# Mutating an antibody Fv against a BMC domain-containing protein

An arginine projected from a loop of the target, a BMC domain-containing protein from Bacillota, with a histidine beside it and glutamates nearby on either side. This mixture of charges formed part of the site facing an antibody Fv. All structures and outcomes described here were computed rather than measured, and remain plausible but untested predictions.

Target sequence: MLNCELIHNPSPGSLQILKRKIHDRELAAYLETHRVEAVGLIQGQLAKILVAADIAEKVANVMVTEIAGSCPQHITMIAVFGSTSAVKVAIEAVQKRG

Starting design: VH: EVQLVESGGGLVQPGRSLKLSCLASGSTFGNYVMKWIRQAPGKGLEWVASIESDGDNTYYADTVKGRFTISRDNARNTLYLQMTSLRSEDTALYYCAAEKISSRLPYNIFWGPGTVVTVSS VL: EIVLTQSPTTMAASPGEKVTLNCLASSSVSVITWYQQKSGASPKLWIYGTSKLASGVPNRFSGSGSGTSYSLAISSMEAEDVATYYCLHMSSTGSWTFGAGTKLELK

Folding the sequences together gives this model.
């Protein structure tokens, strides 16, 4: 089961929390210099998360990265960045898969 | 990559209005944050306005707030700048710029050749 | 609002000379971007992320700095480097601020 959440027009505080948990240096630099329109958060088992990341990148113009953190039992989270419409399309496609 | 062509520049009197257009081709327009940047004769670059990829939010330099409106028509692949209450200080070459949203390429920004606006009595 | 002050306003260098162009921010910033503009042309992205060269930029260019003080350096001046160089602060709130530019000329 995948948990999906959408943040539209993320607040400065929520972005700071996200930035601390992103190890992709290129994306972190992007977030320091660009307005973030939307963030999709997808959490679940690693195997399902890898499939979700692949689906998201194939169906929409988004950037995908892992959100670092301690997760028991191979639970992990990815963030999906893009326009509000692109992030919604990515999340809907991921949810349709189940 | 995206190709940009600005139009609508010209000579106008102070206090009048002018609408600039920027036509995009060669890529999906809705994947880009669009911007207007201007350059007065012999002067440096000045950011004027930006609009998000689907038009939800717009941002303006203080020098143009309340006078200029940026908009986009993604169906027509066109960016606009409606300028009102024009002043001599608005005289400049106006560039259209496109930045691909969600690109991992380093600041993937494309510029048009610009359109000249002259505000003079 | 961030103000970027570039110095010198104009600089001339002979072929082979080392060139350093400075950009001073009115308050601390995390990243500075540099643009090159040749006469009659649209600006080109030159350095991003403070120190990374854009595609096609010769390795004789470098960028550095932190806090309020940033620079663009050319290890060995070439005729093709004649241009105006602008530093740029891109805010995560969506606004852009350019410096006034440094015009680099051949001596």
């Amino acid at each position: 089961m995948l948990n999906c959440e959408l943040i539209h027009n993320p607040s400065p505080g929520s972005l700071q929390i996200l930035k601390r948990k992103i190890h992709d240096r290129e994306l972190a630099a992007y977030l320091e210099t660009h307005r973030v329109e939307a963030v999709g958060l997808i959490q679940g088992q690693l195997a399902k998360i890898l499939v979700a990341a692949d689906i998201a990148e194939k169906v929409a113009n988004v950037m995908v990265t892992e959100i670092a953190g301690s997760c028991p039992q191979h639970i992990t989270m990815i963030a999906v960045f893009g326009s509000t419409s692109a992030v919604k399309v990515a999340i809907e496609a991921v949810q349709k898969r189940g | 990559e995206v190709q940009l062509v600005e139009s609508g520049g010209g000579l106008v009197q102070p206090g009048r209005s002018l609408k600039l257009s920027c036509l995009a081709s060669g890529s999906t327009f809705g994947n880009y944050v669009m911007k207007w940047i201007r350059q007065a004769p012999g002067k440096g670059l000045e950011w004027v306005a930006s609009i998000e990829s689907d038009g939800d939010n717009t941002y303006y330099a203080d020098t143009v707030k309340g006078r200029f409106t940026i908009s986009r028509d993604n169906a027509r692949n066109t960016l606009y700048l409606q300028m009102t209450s024009l002043r001599s200080e608005d005289t400049a070459l106006y560039y259209c710029a496109a930045e691909k949203i969600s690109s991992r390429l380093p600041y993937n920004i494309f510029w048009g050749p610009g359109t000249v606006v002259t505000v003079s009595s | 609002e961030i103000v970027l002050t570039q110095s010198p306003t104009t600089m001339a260098a002979s072929p082979g000379e080392k060139v350093t162009l400075n950009c001073l921010a009115s308050s601390s910033v995390s990243v500075i971007t540099w643009y090159q503009q040749k006469s009659g042309a649209s600006p080109k992205l030159w350095i991003y992320g403070t120190s990374k060269l854009a595609s096609g930029v010769p390795n004789r260019f470098s960028g550095s700095g932190s806090g309020t003080s940033y620079s663009l350096a050319i290890s060995s001046m070439e005729a093709e480097d004649v241009a105006t160089y602008y530093c740029l602060h891109m805010s995560s709130t969506g606004s852009w601020t350019f410096g006034a530019g440094t015009k680099l000329e051949l001596k």

Binder residues carry the prefix H: for the heavy chain or L: for the light chain, while target residues have no prefix. Numbering is sequential along each chain and does not follow an antibody scheme.

In the starting model, that arginine, R35, formed a salt bridge with H:E52 and a hydrogen bond with H:Y59, both in CDR-H2. CDR-H3 reached from T33 and H34 across to the N61–V64 segment and D24. The light chain made a smaller footprint, with L:V31 and L:M90 resting against T33. Each variant was built on and compared with the template, meaning the best design so far, which at first was the starting design.

1. The mutation L:S91T, in CDR-L3, left predicted affinity essentially unchanged. The serine had only grazed E32 through R35, and threonine stayed similarly loose against E32, T33 and H34, while H:Y59 lost its packing against R35. Threonine keeps the hydroxyl and adds a methyl group, for which there was apparently room but little use. The template was retained.

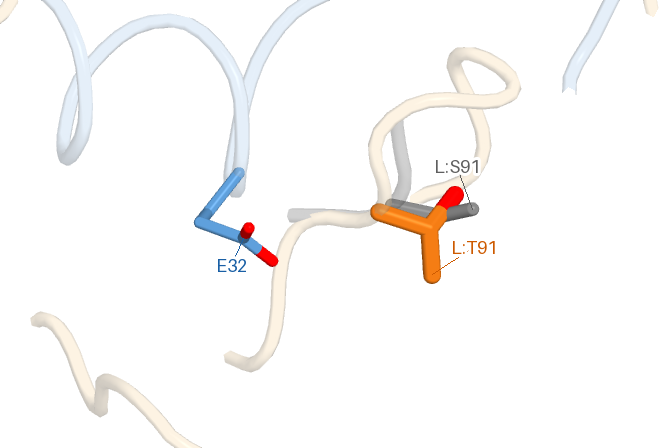
L:S91T beside target E32, with the old side chain in gray, the new one in orange and the target in blue. These views use one predicted model apiece and draw its polar contacts as dashes; the text goes by what most predictions agree on, which may be fewer bonds.

2. With H:R104N, in CDR-H3, the Fv was predicted to bind far worse. The arginine had done three jobs: it formed a salt bridge with D24, lay against M63 and hydrogen-bonded to the backbone of V64. The variant could not be placed reliably on the target, so its contacts were unknown. Asparagine is short and neutral, and probably could supply neither the reach nor the charge. It was not kept.

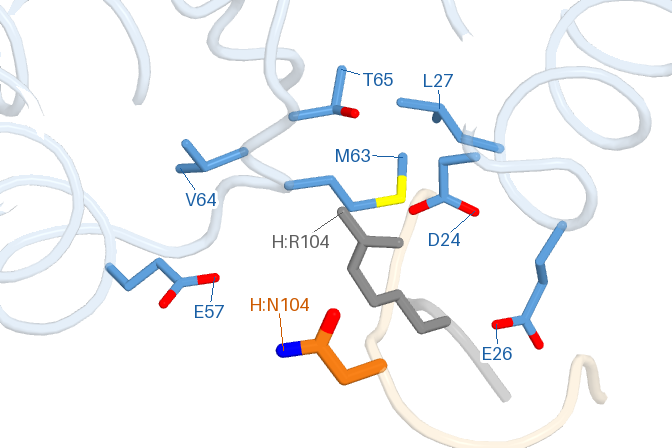
H:R104N laid onto the template's pose, with target residues including D24, M63 and V64.

3. Combining H:R104H with L:V31Y, in CDR-L1, made predicted affinity much lower. No dependable binding arrangement emerged. Histidine is shorter than arginine and mostly uncharged at neutral pH, making it a doubtful partner for D24, while tyrosine might have crowded T33 where the compact valine had fitted. The loss agreed with variant 2, but either mutation could have contributed, and both were discarded.

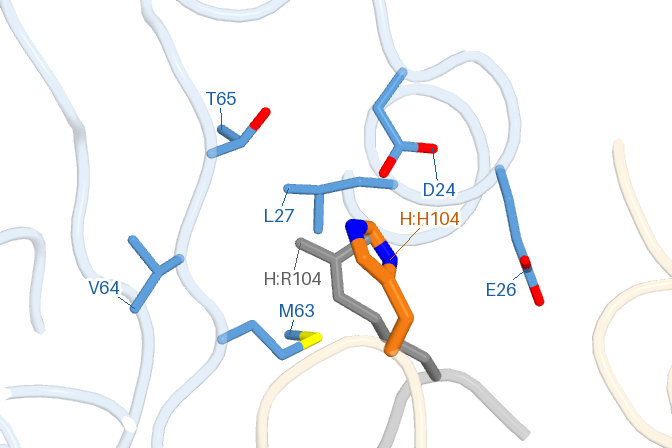
H:R104H with target residues including D24, L27, M63 and V64.

4. After H:N31E, in CDR-H1, the design was predicted to bind about as well as the template. Asparagine had rested against N61, whereas glutamate only brushed it, and H:S102 lost its packing against V62 and M63. These losses carried no evident cost, suggesting that close contact between H:N31 and N61 was dispensable. The template stayed as it was.

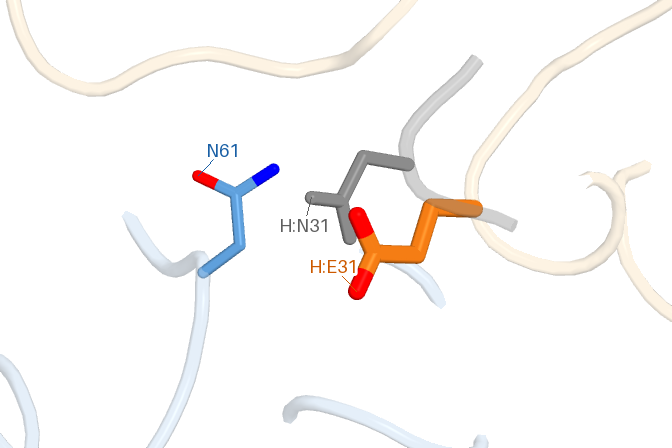
H:N31E next to target N61.

5. When H:S103D in CDR-H3 was paired with L:S92K in CDR-L3, the modelled interface deteriorated sharply. Both serines had made only glancing contacts, the first with M63 and the second with L31 through R35, so the old contacts did not explain the loss. The variant had no trustworthy pose to inspect. A carboxylate near the nonpolar M63, or a lysine near the positive R35, could have been unfavorable. Neither was carried forward.

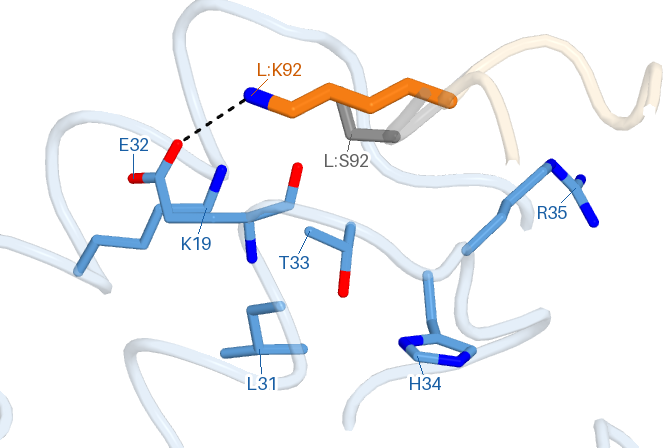
L:S92K with target K19 and the stretch from L31 to R35.

6. The pair H:R104I and L:S30L, the latter in CDR-L1, gave far lower predicted affinity. The model did not settle on a convincing complex. Isoleucine might preserve some nonpolar contact with M63, but its side chain can neither pair with D24 nor hydrogen-bond to V64. Leucine, meanwhile, replaced a serine at the fringe of the charged E32, and its effect could not be separated. The pair was rejected, like the earlier replacements of H:R104.

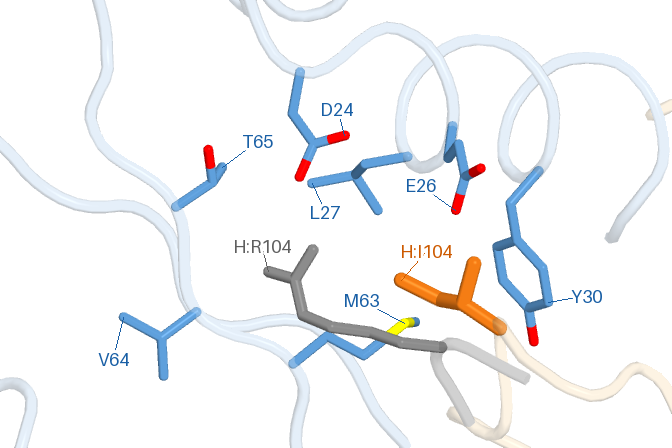
H:R104I among target residues including D24, Y30, M63 and V64.

7. A variant carrying L:S91R and L:S92A, neighbors in CDR-L3, was predicted to bind worse. The arginine skimmed E32 and T33 without forming a salt bridge, and lost the serine's faint contacts with H34 and R35. Alanine kept the same loose contacts as its predecessor. Added bulk and charge, or the removal of a hydroxyl, might have mattered, but these small contact changes gave no clear cause. The template kept both serines.

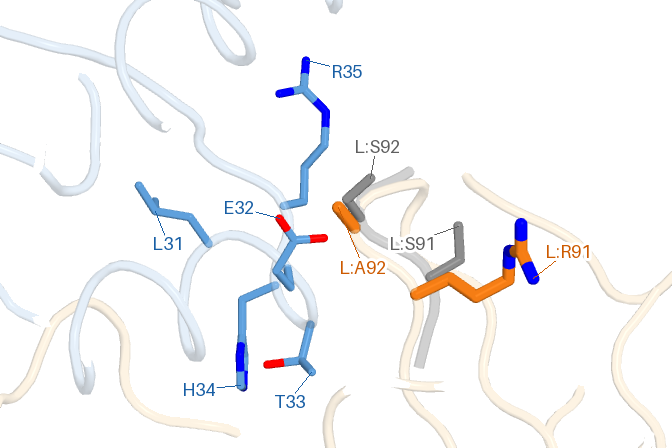
L:S91R and L:S92A alongside target L31 through R35.

8. Introducing H:E99H in CDR-H3 and L:M90N in CDR-L3 caused a large deterioration of the modelled interface. The glutamate had hydrogen-bonded to H34 and lain against it, while the methionine had covered the adjacent T33. The variant's placement was too uncertain to assign new contacts. Removing a carboxylate and a flexible nonpolar side chain together plausibly undermined this patch, although their shares were unknown. Both mutations were dropped.

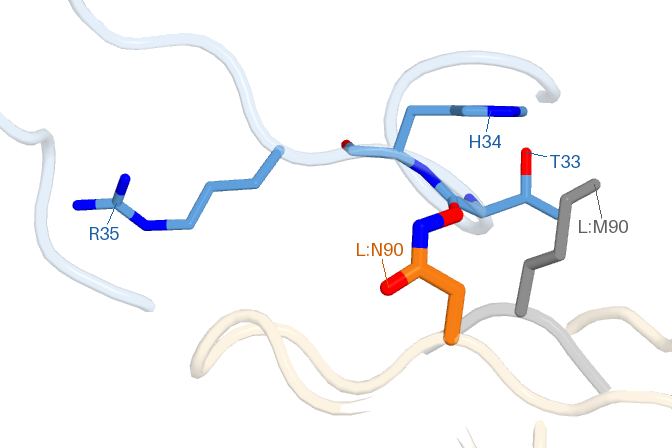
L:M90N near target T33, H34 and R35.

9. For L:M90H with L:S92L, both in CDR-L3, predicted affinity was far lower. Again there was no reliable complex. A rigid polar ring had replaced the methionine against T33, and a bulkier leucine had replaced the serine beside L31 through R35. Together with variants 5 and 8, this suggested limited tolerance in this part of the loop, although neither position had been changed alone. The template was unchanged.

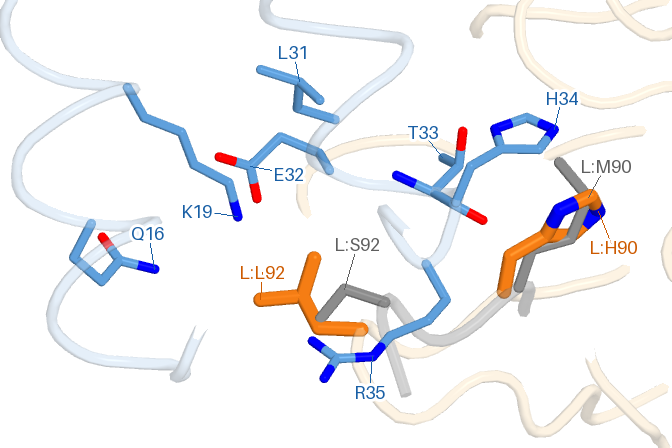
L:M90H and L:S92L with target Q16, K19 and L31 through R35.

10. The mutation H:D54E, in CDR-H2, improved the modelled interface. Aspartate had sat close to the like charge of E37. Glutamate instead lay against S85 and hydrogen-bonded to both its side chain and its backbone. One extra methylene apparently let the same carboxylate exchange a repulsive neighbor for hydrogen-bond donors. This variant became the template.

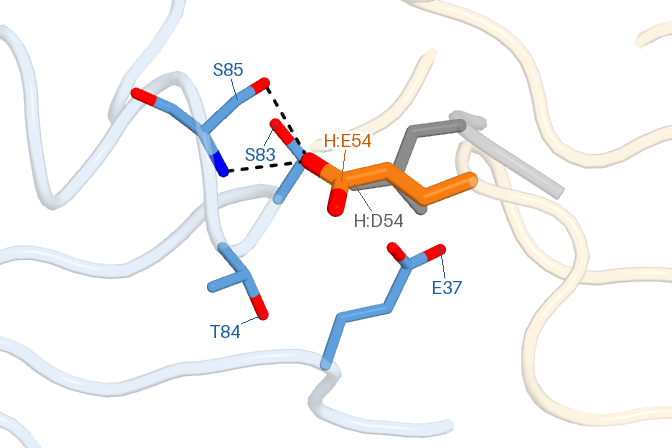
H:D54E with target E37, S83, T84 and S85.

11. With H:E54I at the same position, predicted affinity was much lower. Isoleucine made contact with T84, but the hydrogen bonds to S85 disappeared. Because isoleucine carries no charge to repel E37, the result suggested that avoiding repulsion was insufficient and that the polar contacts themselves mattered. The glutamate was retained.

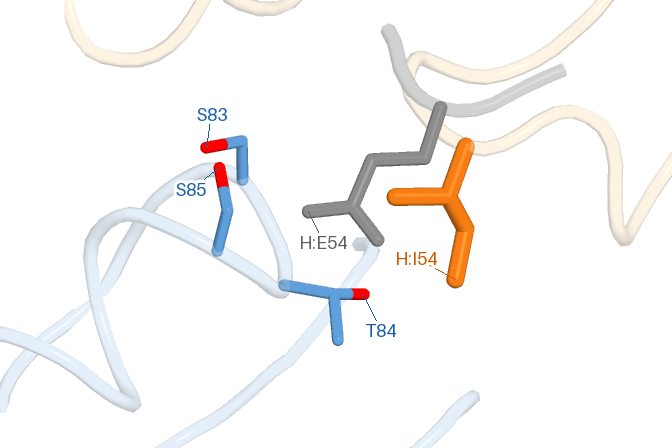
H:E54I beside target S83, T84 and S85.

12. The combination of H:E99S and L:G94W, the latter in CDR-L3, was predicted to bind far worse. No credible pose was obtained. Serine was probably too short to preserve the glutamate's hydrogen bond to H34, and tryptophan introduced a large ring where glycine had only just reached R35. Either change could have accounted for the loss, and neither was adopted.

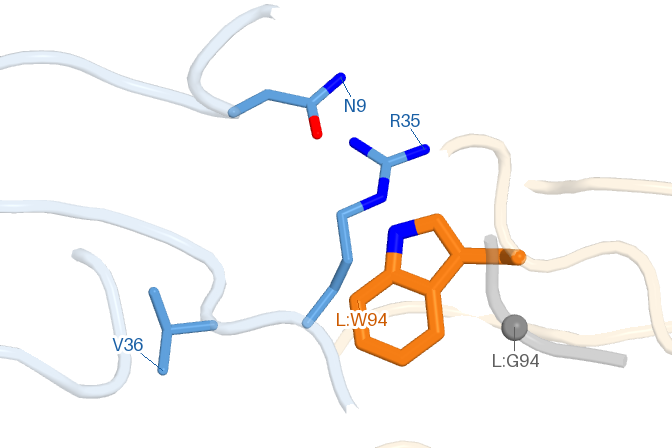
L:G94W with target N9, R35 and V36.

13. On its own, L:G94D lowered predicted affinity. Aspartate made closer contact with R35 than glycine had, yet formed no salt bridge with it. Elsewhere L:K52 gained a salt bridge with E26, but H:Y59 lost its packing against R35 and H:S102 its backbone hydrogen bond to Y30. A seemingly complementary charge thus appeared to disturb more than it added, and glycine stayed in the template.

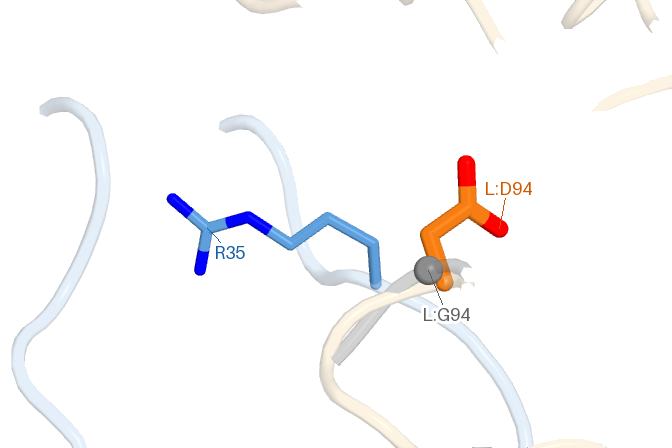
L:G94D next to target R35.

14. Under the charge reversal H:E54K, the modelled interface deteriorated severely. The template's glutamate had hydrogen-bonded to S85, whereas the lysine variant could not be positioned with confidence. A lysine side chain donates hydrogen bonds and cannot stand in as an acceptor. Taken with the aspartate and isoleucine results, this pointed to a need for both acceptor chemistry and sufficient length. H:E54 remained.

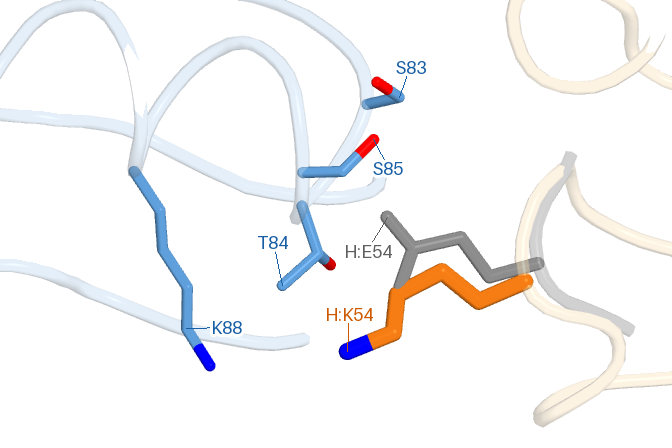
H:E54K with target S83, T84, S85 and K88.

15. Combining L:S30K in CDR-L1 with L:T93G in CDR-L3 made predicted affinity higher. Where serine had scarcely reached E32, lysine lay against it and formed a salt bridge. Glycine, like the threonine before it, only brushed R35. The new charge pair offered the more visible explanation, but glycine might also have eased the loop's conformation, and neither mutation was tested alone. Both entered the template.

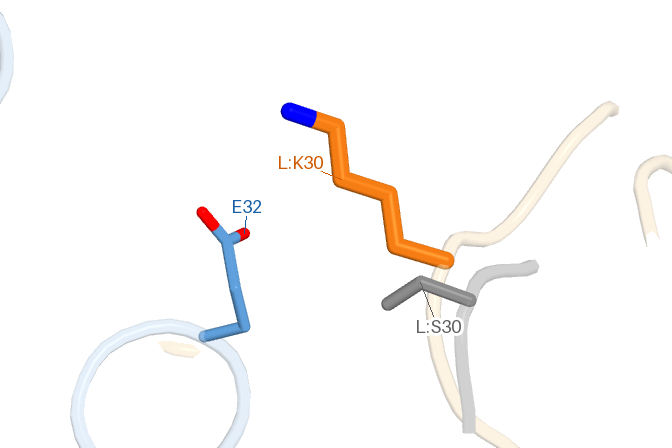
L:S30K beside target E32.

The best design overall was variant 15, which carried H:D54E, L:S30K and L:T93G. It was predicted to bind far better than the starting design, with moderate confidence in the modelled interface. Its model also showed H:D56 hydrogen-bonding to target H8 and L:S92 resting against E32.

Final design: VH: EVQLVESGGGLVQPGRSLKLSCLASGSTFGNYVMKWIRQAPGKGLEWVASIESEGDNTYYADTVKGRFTISRDNARNTLYLQMTSLRSEDTALYYCAAEKISSRLPYNIFWGPGTVVTVSS VL: EIVLTQSPTTMAASPGEKVTLNCLASSSVKVITWYQQKSGASPKLWIYGTSKLASGVPNRFSGSGSGTSYSLAISSMEAEDVATYYCLHMSSGGSWTFGAGTKLELK

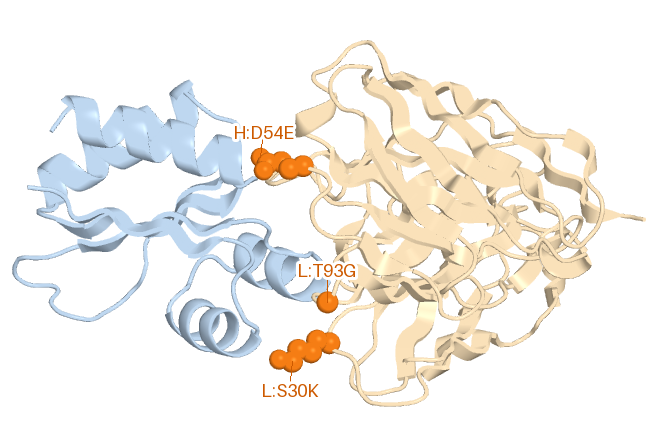
The whole final complex, with the target in pale blue, the binder in pale orange and the side chains that differ from the start as orange spheres.

Against this target, the predictions favored an interface carried mainly by the heavy chain, with side chains matched to their partners in both length and charge. The clearest preferences were arginine at H:104, spanning D24, M63 and V64, and glutamate at H:54, reaching S85. Paired mutations gave less direct support for glutamate at H:99 against H34, methionine at L:90 against T33 and lysine at L:30 against E32. H:E52 and H:Y59 at R35, H:S53 and H:I101 at E37, H:S102 at V62 and M63, and H:Y107 at T33 and H34 made contacts in both the starting and final models, but were never mutated.

The predictions disfavored shorter, uncharged replacements for H:R104, and a nonpolar or positive side chain at H:54. They also argued against adding bulk or charge at L:S91, L:S92 and L:G94 beyond a conservative threonine at L:91, although much of that evidence came from double mutants. Small residues appeared to suit this part of CDR-L3, where it ran past the target's E32 to R35.